# A minibinder against the toxin RelE, side chain by side chain

An arginine on a surface loop is the most distinctive residue of this site on RelE, an addiction module toxin from Alteromonadales. In the starting complex, an 83-residue minibinder surrounds it with serines, acidic side chains and a phenylalanine. All structures and changes in binding described here are computed, not measured.

Target sequence: MTEKLKNKHVGTHFTVEHCDKAIDSFEDALVSVSPHKKKKTVTNAIIQLIDRLANGKRMSKENFPQEGNLPQGKGKFNAFKKIPVRAYCWLSTKHPNTYFISHYTYKDKQKLDKRDIDKVHANWNSKEK

Starting binder sequence: GKMTYEEFKKRLIEIAGFKSEDSKDFIESVIDNRKYAENLAVSLRGLAKLAIDFMIEDYGKPNEEKIEKVRNLVKEAIEKLKQ

Backbone model:
Amino acid sequence: MTEKLKNKHVGTHFTVEHCDKAIDSFEDALVSVSPHKKKKTVTNAIIQLIDRLANGKRMSKENFPQEGNLPQGKGKFNAFKKIPVRAYCWLSTKHPNTYFISHYTYKDKQKLDKRDIDKVHANWNSKEK
Amino acid sequence: GKMTYEEFKKRLIEIAGFKSEDSKDFIESVIDNRKYAENLAVSLRGLAKLAIDFMIEDYGKPNEEKIEKVRNLVKEAIEKLKQ
């Protein structure tokens, strides 16, 4: 069904790697995408965004905004802002030149909420501590 | 002396002279987030590669003098930035 998101994308400038359960969260977000045929289009768009980031292509504030704070004042996390699925990610402090994708969520118009912040913080603690 | 991350960011942007606002914005965002990198030298060398590629893309050709200035600034920053 879903074209495969790889757990780890190695590009010319960055590695983009999914946190535990992040790919599961993508499948959950796709449930809300209608009609069914649009799921493939959304998946391909996400793969393209991951590939752009991994290869160090310019990422605009519109498509790759900084969203919220990471724990302990250790910077900010970003979103891939692509309607209707959004991914949250951060640049690792421990793993050089690595972006971690925390999770995906279905969002048509909503801004960052506390549940997303809490998930990012939990995954950051798991990967950076 | 020590160098601050704001001084590093300002000097890098001045040397690079990015034409594209997206280049400038992404580079600044990456600099802001590299502040806490555990391996600062590797992280700043990766940043240098990214900035140099954006400079070439913005102007359509390499400017070896500016590229060397970026490399030298990064060498200085590796020695002078706080972890």

That arginine is target Arg58. The binder's helix 2 runs from it, past target Met59, Lys61 and Gln66, to the Leu91 strand and the Lys74 loop. A short binder loop then crosses target Thr93, and helix 3 returns over target Pro96, His13 and Phe14 to Arg58. Each step makes a mutation in the template, meaning the best design so far.

## The end of helix 2 and the His13 loop

Step 1 is Tyr36Lys, predicted to be an affinity-neutral change. Near the end of helix 2, the tyrosine lies along target Gly73, Lys74 and Gly75 and hydrogen-bonds to the Gly73 backbone. The lysine keeps only the packing against Lys74. Apparently neither the ring nor its hydrogen bond is essential, but with nothing gained the template stays as it is.

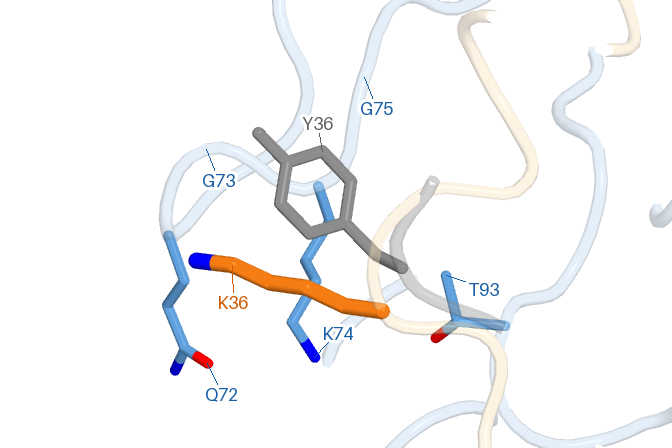
Tyr36Lys, with the old side chain in gray, the new one in orange and target residues, including Gly73, Lys74 and Gly75, in blue. The close-ups each come from a single predicted structure, whose polar contacts are dashed; some don't hold up in repeat predictions, and the text doesn't count them.

In step 2, the model suggests that Lys49Glu leaves affinity higher than before. The lysine, on helix 3, rests against target His13 and hydrogen-bonds to the backbone of target Thr12, whereas the glutamate only grazes His13. The contacts therefore do not explain the gain. Possibly it helps to remove a positive charge facing a site rich in lysine and arginine. Glu49 enters the template.

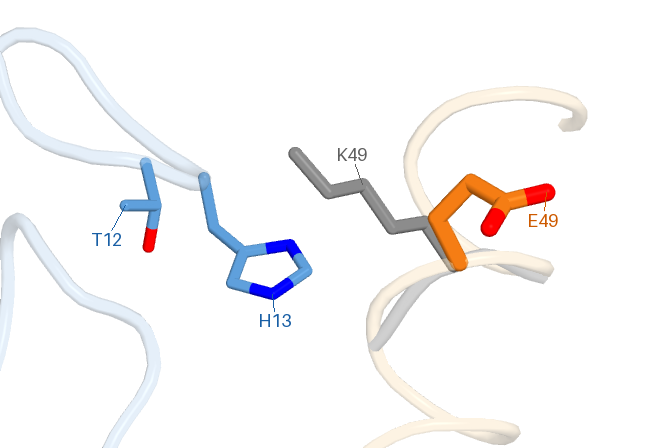
Lys49Glu beside target Thr12 and His13.

## Around Phe14 and the Thr93 loop

Step 3 brings Val30Ala, and the binder is now expected to bind far less readily. The valine, on helix 2, lightly touches target Phe14, Leu91 and Tyr99, while alanine makes no lasting contact. Binder Arg34 settles against Leu91, evidently without making up the loss. In this template, the valine seems to provide cover for a hydrophobic patch that its neighbours cannot supply.

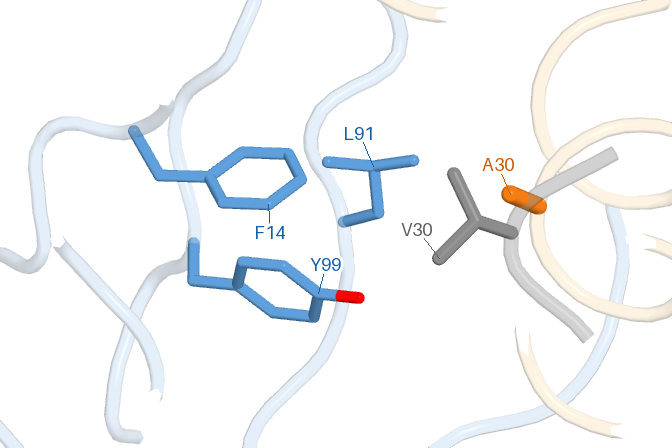
Val30Ala with target Phe14, Leu91 and Tyr99.

Ala37Phe, in step 4, is computed to be a strongly affinity-reducing change. The alanine sits in the binder's connecting loop, just brushing target Thr93. Phenylalanine spreads across target Thr93, Lys94, His95 and Pro96, but binder Val42 loses its own contact with Pro96. The ring may be acting as a wedge, making local contacts at the expense of the surrounding fit.

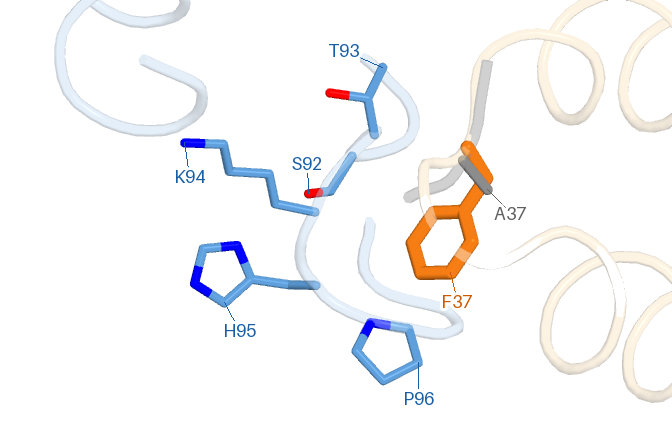
Ala37Phe against the target segment from Ser92 to Pro96.

For step 5, the model puts affinity with Leu50Glu far lower than before. This helix 3 leucine nestles among target His13, Phe14 and Gly56. Glutamate still reaches His13 and Phe14 but loses Gly56. The likely cost is that a carboxylate must shed water to occupy a spot suited to a hydrocarbon, with no salt bridge in return.

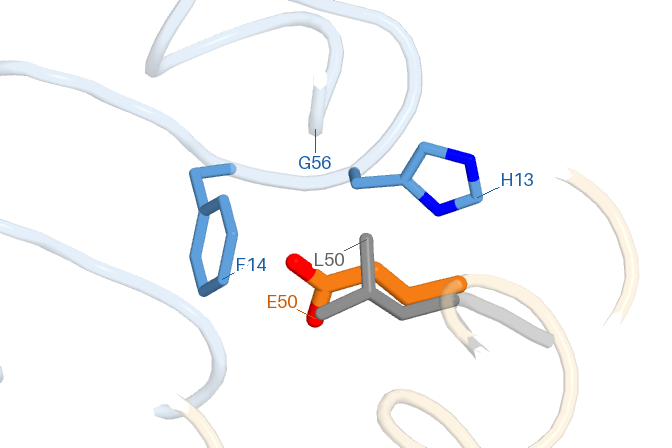
Leu50Glu among target His13, Phe14 and Gly56.

With Val42Met in step 6, the binder is predicted to engage the target much less readily. Both side chains lie against target Pro96 from helix 3, so the contacts offer no explanation. Perhaps the compact, branched valine fits a space that the longer, more flexible methionine fills awkwardly.

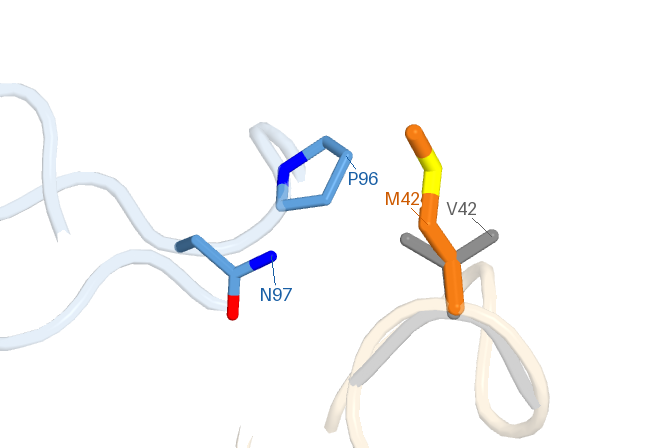
Val42Met next to target Pro96 and Asn97.

## The Lys74 loop

Step 7, Tyr36Asn, is an affinity-reducing change in the model. In the current template, binder Tyr36 packs only against target Lys74, and asparagine does the same, so the contacts leave the loss unexplained. Since lysine was tolerated here, one possibility is that a short polar side chain covers Lys74 less well than a longer one. The template keeps its tyrosine.

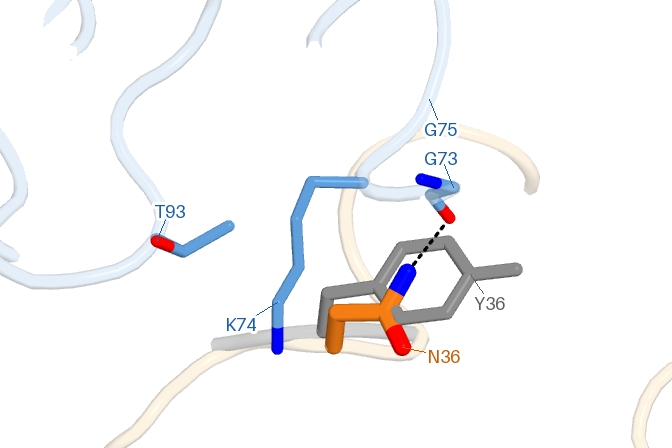
Tyr36Asn near target Gly73, Lys74, Gly75 and Thr93.

## From Phe14 across the Leu91 strand

In step 8, the calculation suggests that Leu50Ser leaves affinity much lower than before. Leucine packs against target His13, Phe14 and Gly56, but with serine the binder cannot be placed reliably, so there are no new contacts to read. Taken with the glutamate result, this suggests that charge is not the whole problem and that position 50 needs nonpolar bulk.

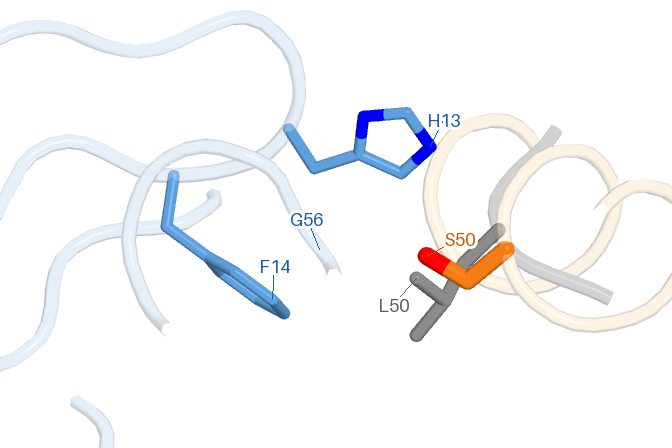
Leu50Ser with target His13, Phe14 and Gly56.

Step 9 introduces Val30Asp, and the binder is expected to bind far less readily. The valine's light contacts with target Phe14, Leu91 and Tyr99 give way to a complex with no trustworthy arrangement. A charged group is plausibly a poor partner for that hydrophobic patch, although the uncertain structure cannot confirm it.

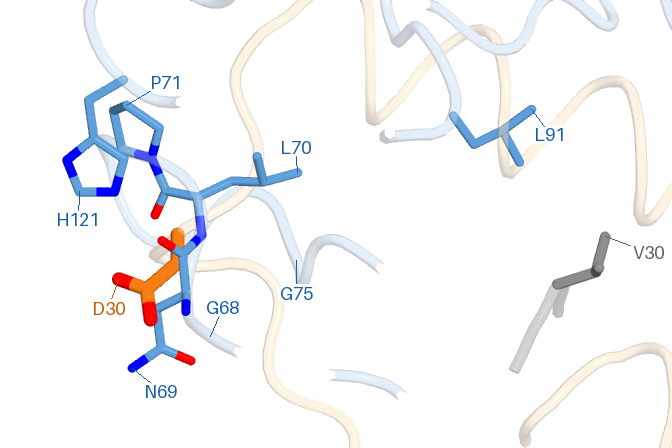
Val30Asp laid onto the earlier design's pose, with target residues including Leu70, Pro71 and Leu91.

Ala37Thr, step 10, is predicted to be a sharply affinity-reducing change. Threonine skims target Thr93 just as alanine does, so the contacts reveal no cause. With phenylalanine also disfavored, the binder's loop probably has little room here, or needs a backbone shape that alanine adopts more easily. That could matter because the adjacent binder Glu38 hydrogen-bonds to Thr93, main chain to main chain.

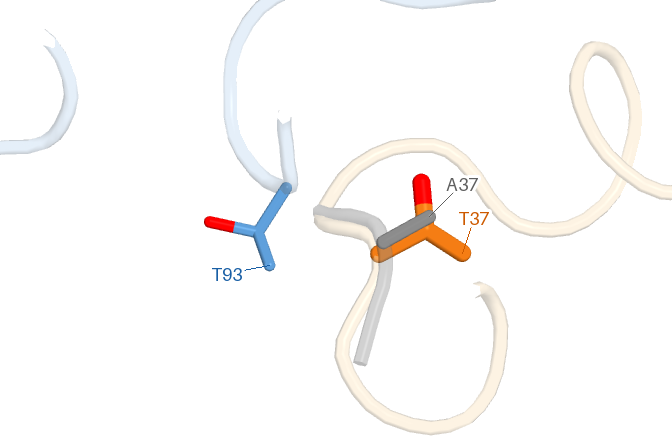
Ala37Thr beside target Thr93.

For step 11, the model indicates that Arg34Tyr raises affinity. On helix 2, the arginine hydrogen-bonds to target Asn97. Tyrosine preserves that interaction, bonds to the Asn97 backbone as well and lies against target Leu91, where binder Val30 now packs too. Its chemistry appears to suit this boundary, with a ring for the hydrophobic strand and a hydroxyl for the polar loop. Shedding a positive charge may also help. Tyr34 joins Glu49 in the template.

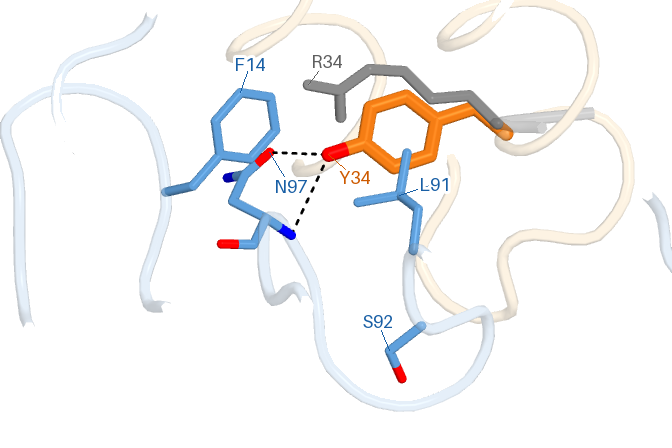
Arg34Tyr with target Phe14, Leu91, Ser92 and Asn97.

## The Arg58 and Lys74 loops

Step 12 makes Phe54Asn, and the binder is now predicted to bind more readily. The helix 3 phenylalanine lies over target Gly56, Lys57 and Arg58, whereas asparagine hydrogen-bonds to the backbone of Gly56 and Arg58. An amide can both donate and accept, which probably serves this exposed main chain better than a ring does.

The surroundings adjust as well. Binder Phe26 gains contact with target Gly56, binder Tyr36 reaches target Gly75, binder Val30 shifts from target Leu91 to Phe14, and binder Ser20 stops packing against Arg58. Asn54 is carried forward.

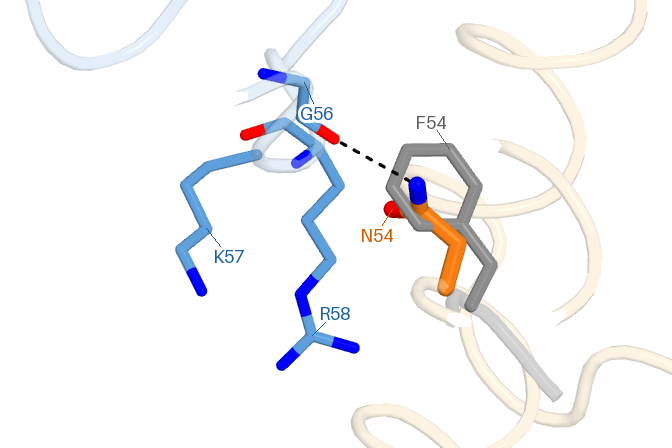
Phe54Asn along target Gly56, Lys57 and Arg58.

Tyr36Glu, in step 13, is computed to be affinity-neutral. The tyrosine lies against target Lys74 and Gly75; glutamate gives up Gly75 but keeps Lys74 and forms a salt bridge with it. Binder Val30 meanwhile moves from target Phe14 back to Leu91. An ion pair at the rim may gain little over hydration, consistent with either charge being tolerated here. Tyr36 stays.

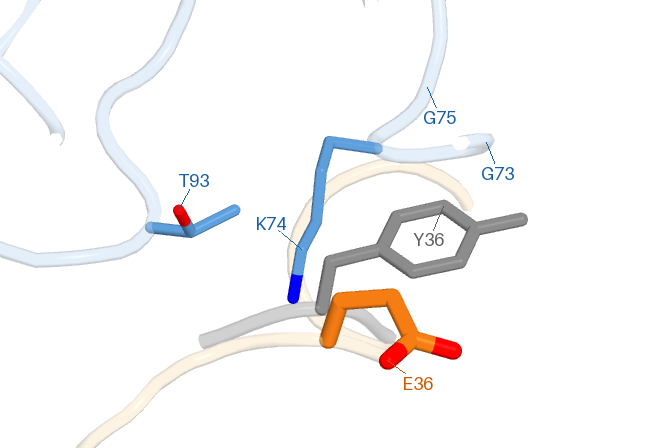
Tyr36Glu beside target Gly73, Lys74 and Gly75.

In step 14, the model suggests that Phe26Asn leaves affinity about where it was. The helix 2 ring covers target Leu53 and the stretch from Gly56 to Met59. Asparagine contacts only Met59, but hydrogen-bonds to its backbone.

Elsewhere, binder Ser20 regains target Arg58 and binder Glu57 forms a salt bridge with target Arg52, while binder Val30 trades target Phe14 for Leu91 and binder Tyr36 loses target Gly75. The new polar interactions may offset the lost packing. The template retains Phe26.

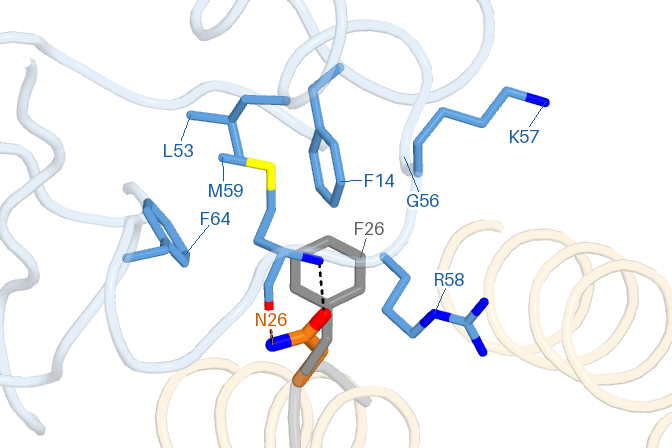
Phe26Asn with target residues including Leu53, Arg58, Met59 and Phe64.

With Asn54Asp in step 15, the binder is expected to bind far less readily. Asparagine bonds to the backbone of target Gly56 and Arg58, but the aspartate variant finds no dependable position on the target. Although nearly identical in shape, aspartate cannot donate a hydrogen bond to a backbone carbonyl, and it adds charge beside binder Asp53, Glu57 and Asp58. Since even phenylalanine was accommodated, the misplaced charge is the likelier cause.

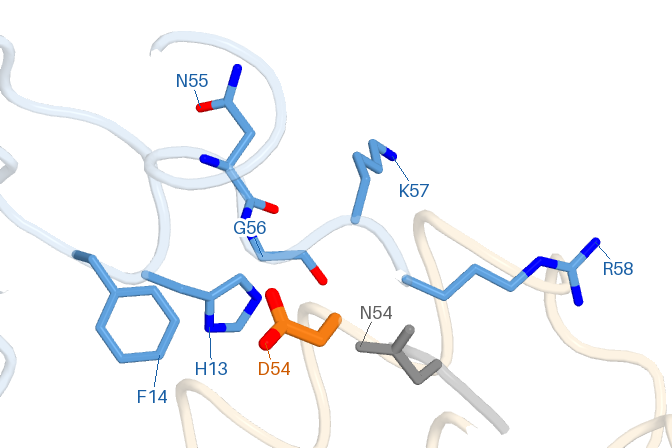
Asn54Asp laid onto the earlier design's pose, with target residues including Gly56, Lys57 and Arg58.

## His13, Phe14 and Gln66

Step 16, Glu49Gly, is an affinity-neutral change by prediction. Both residues make only glancing contact with target His13. If the whole side chain can go without evident cost, the gain in step 2 probably came from removing lysine more than from adding glutamate. Glu49 remains in the template.

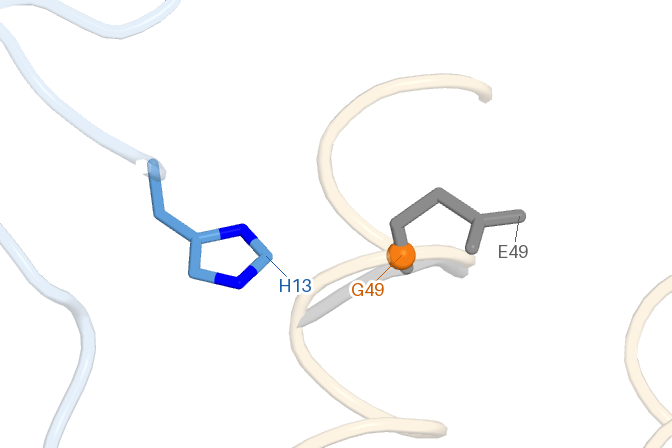
Glu49Gly next to target His13.

Step 17 repeats Val30Ala on the current template, and the model leaves affinity essentially unchanged. The valine's packing against target Phe14 disappears, and alanine again has no steady partner. This time, however, binder Tyr34 takes up contact with Phe14, and binder Asn33 exchanges its hydrogen bond to the target Lys76 backbone for bonds to target Asn78 and Tyr99.

Tyr34 may be covering the patch in a way that Arg34 could not in step 3, though the templates also differ at position 54. The cost of a mutation can thus depend heavily on its background. Val30 is kept.

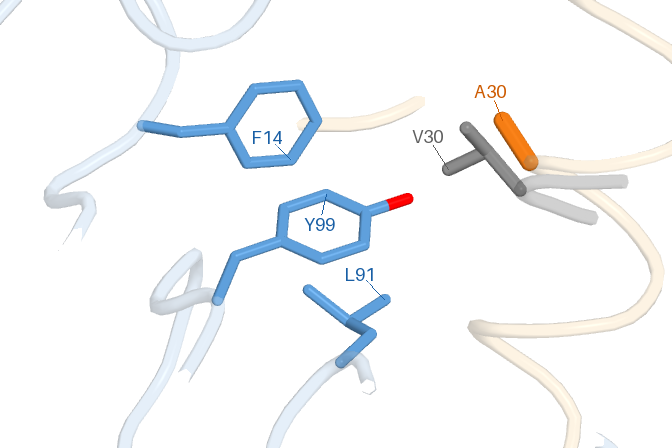
Val30Ala facing target Phe14, Leu91 and Tyr99.

Step 18 brings Ser29Lys, and the binder is predicted to bind much as before. The helix 2 serine hydrogen-bonds to target Gln66, whereas lysine simply leans against it, and binder Asp25 loses its salt bridge to target Lys61. These polar interactions seem either modest in value or balanced by the new packing. The template is unchanged.

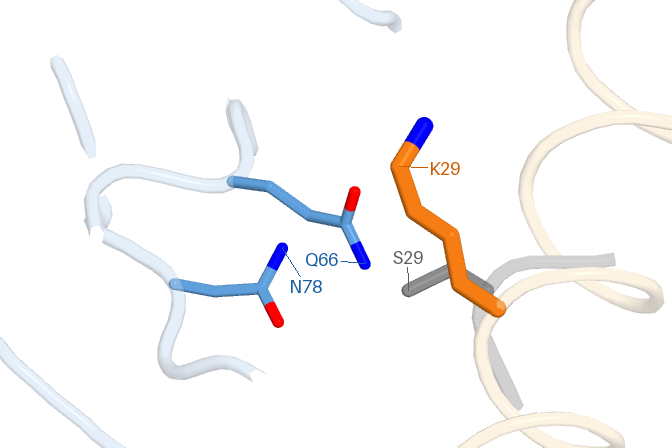
Ser29Lys near target Gln66 and Asn78.

## The interface as a whole

The best design is the template from step 12, Arg34Tyr + Lys49Glu + Phe54Asn. It is predicted to bind far better than the starting design, and its interface is modelled with confidence.

Final binder sequence: GKMTYEEFKKRLIEIAGFKSEDSKDFIESVIDNYKYAENLAVSLRGLAELAIDNMIEDYGKPNEEKIEKVRNLVKEAIEKLKQ

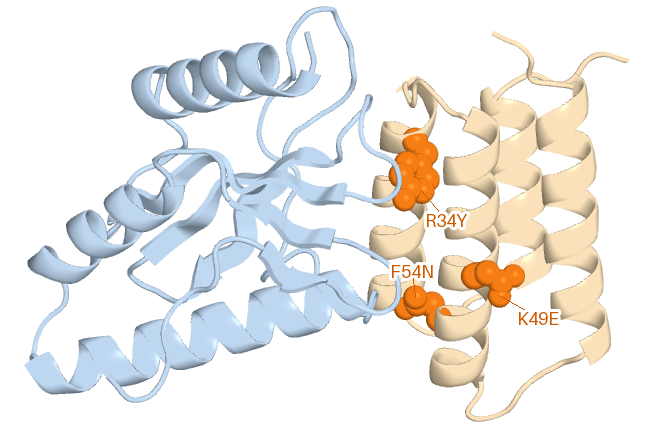
The final complex, with the target in pale blue, the binder in pale orange and the side chains that differ from the start as orange spheres.

The predictions favor a hydrophobic centre flanked by well-placed hydrogen bonds. On the binder, that means leucine at 50 against target His13, Phe14 and Gly56, tyrosine at 34 spanning target Leu91 and Asn97, and a neutral amide at 54 for the backbone of the target's Arg58 loop. Valine suits position 30, with alanine tolerated only in the later template. Near target Thr93 and Pro96, the compact binder residues Ala37 and Val42 are preferred. Binder Glu57 and Asp58 pair with target Arg58 in both the starting and final complexes, although no step tests them.

There is more freedom at binder positions 26 and 29, at 36, where tyrosine, lysine and glutamate all serve, and at 49, where glycine matches glutamate. The predictions argue against lysine at 49 and asparagine at 36, and much more strongly against larger side chains at 37 or 42, polar ones at 50, and aspartate at 30 or 54, however basic the target surface looks.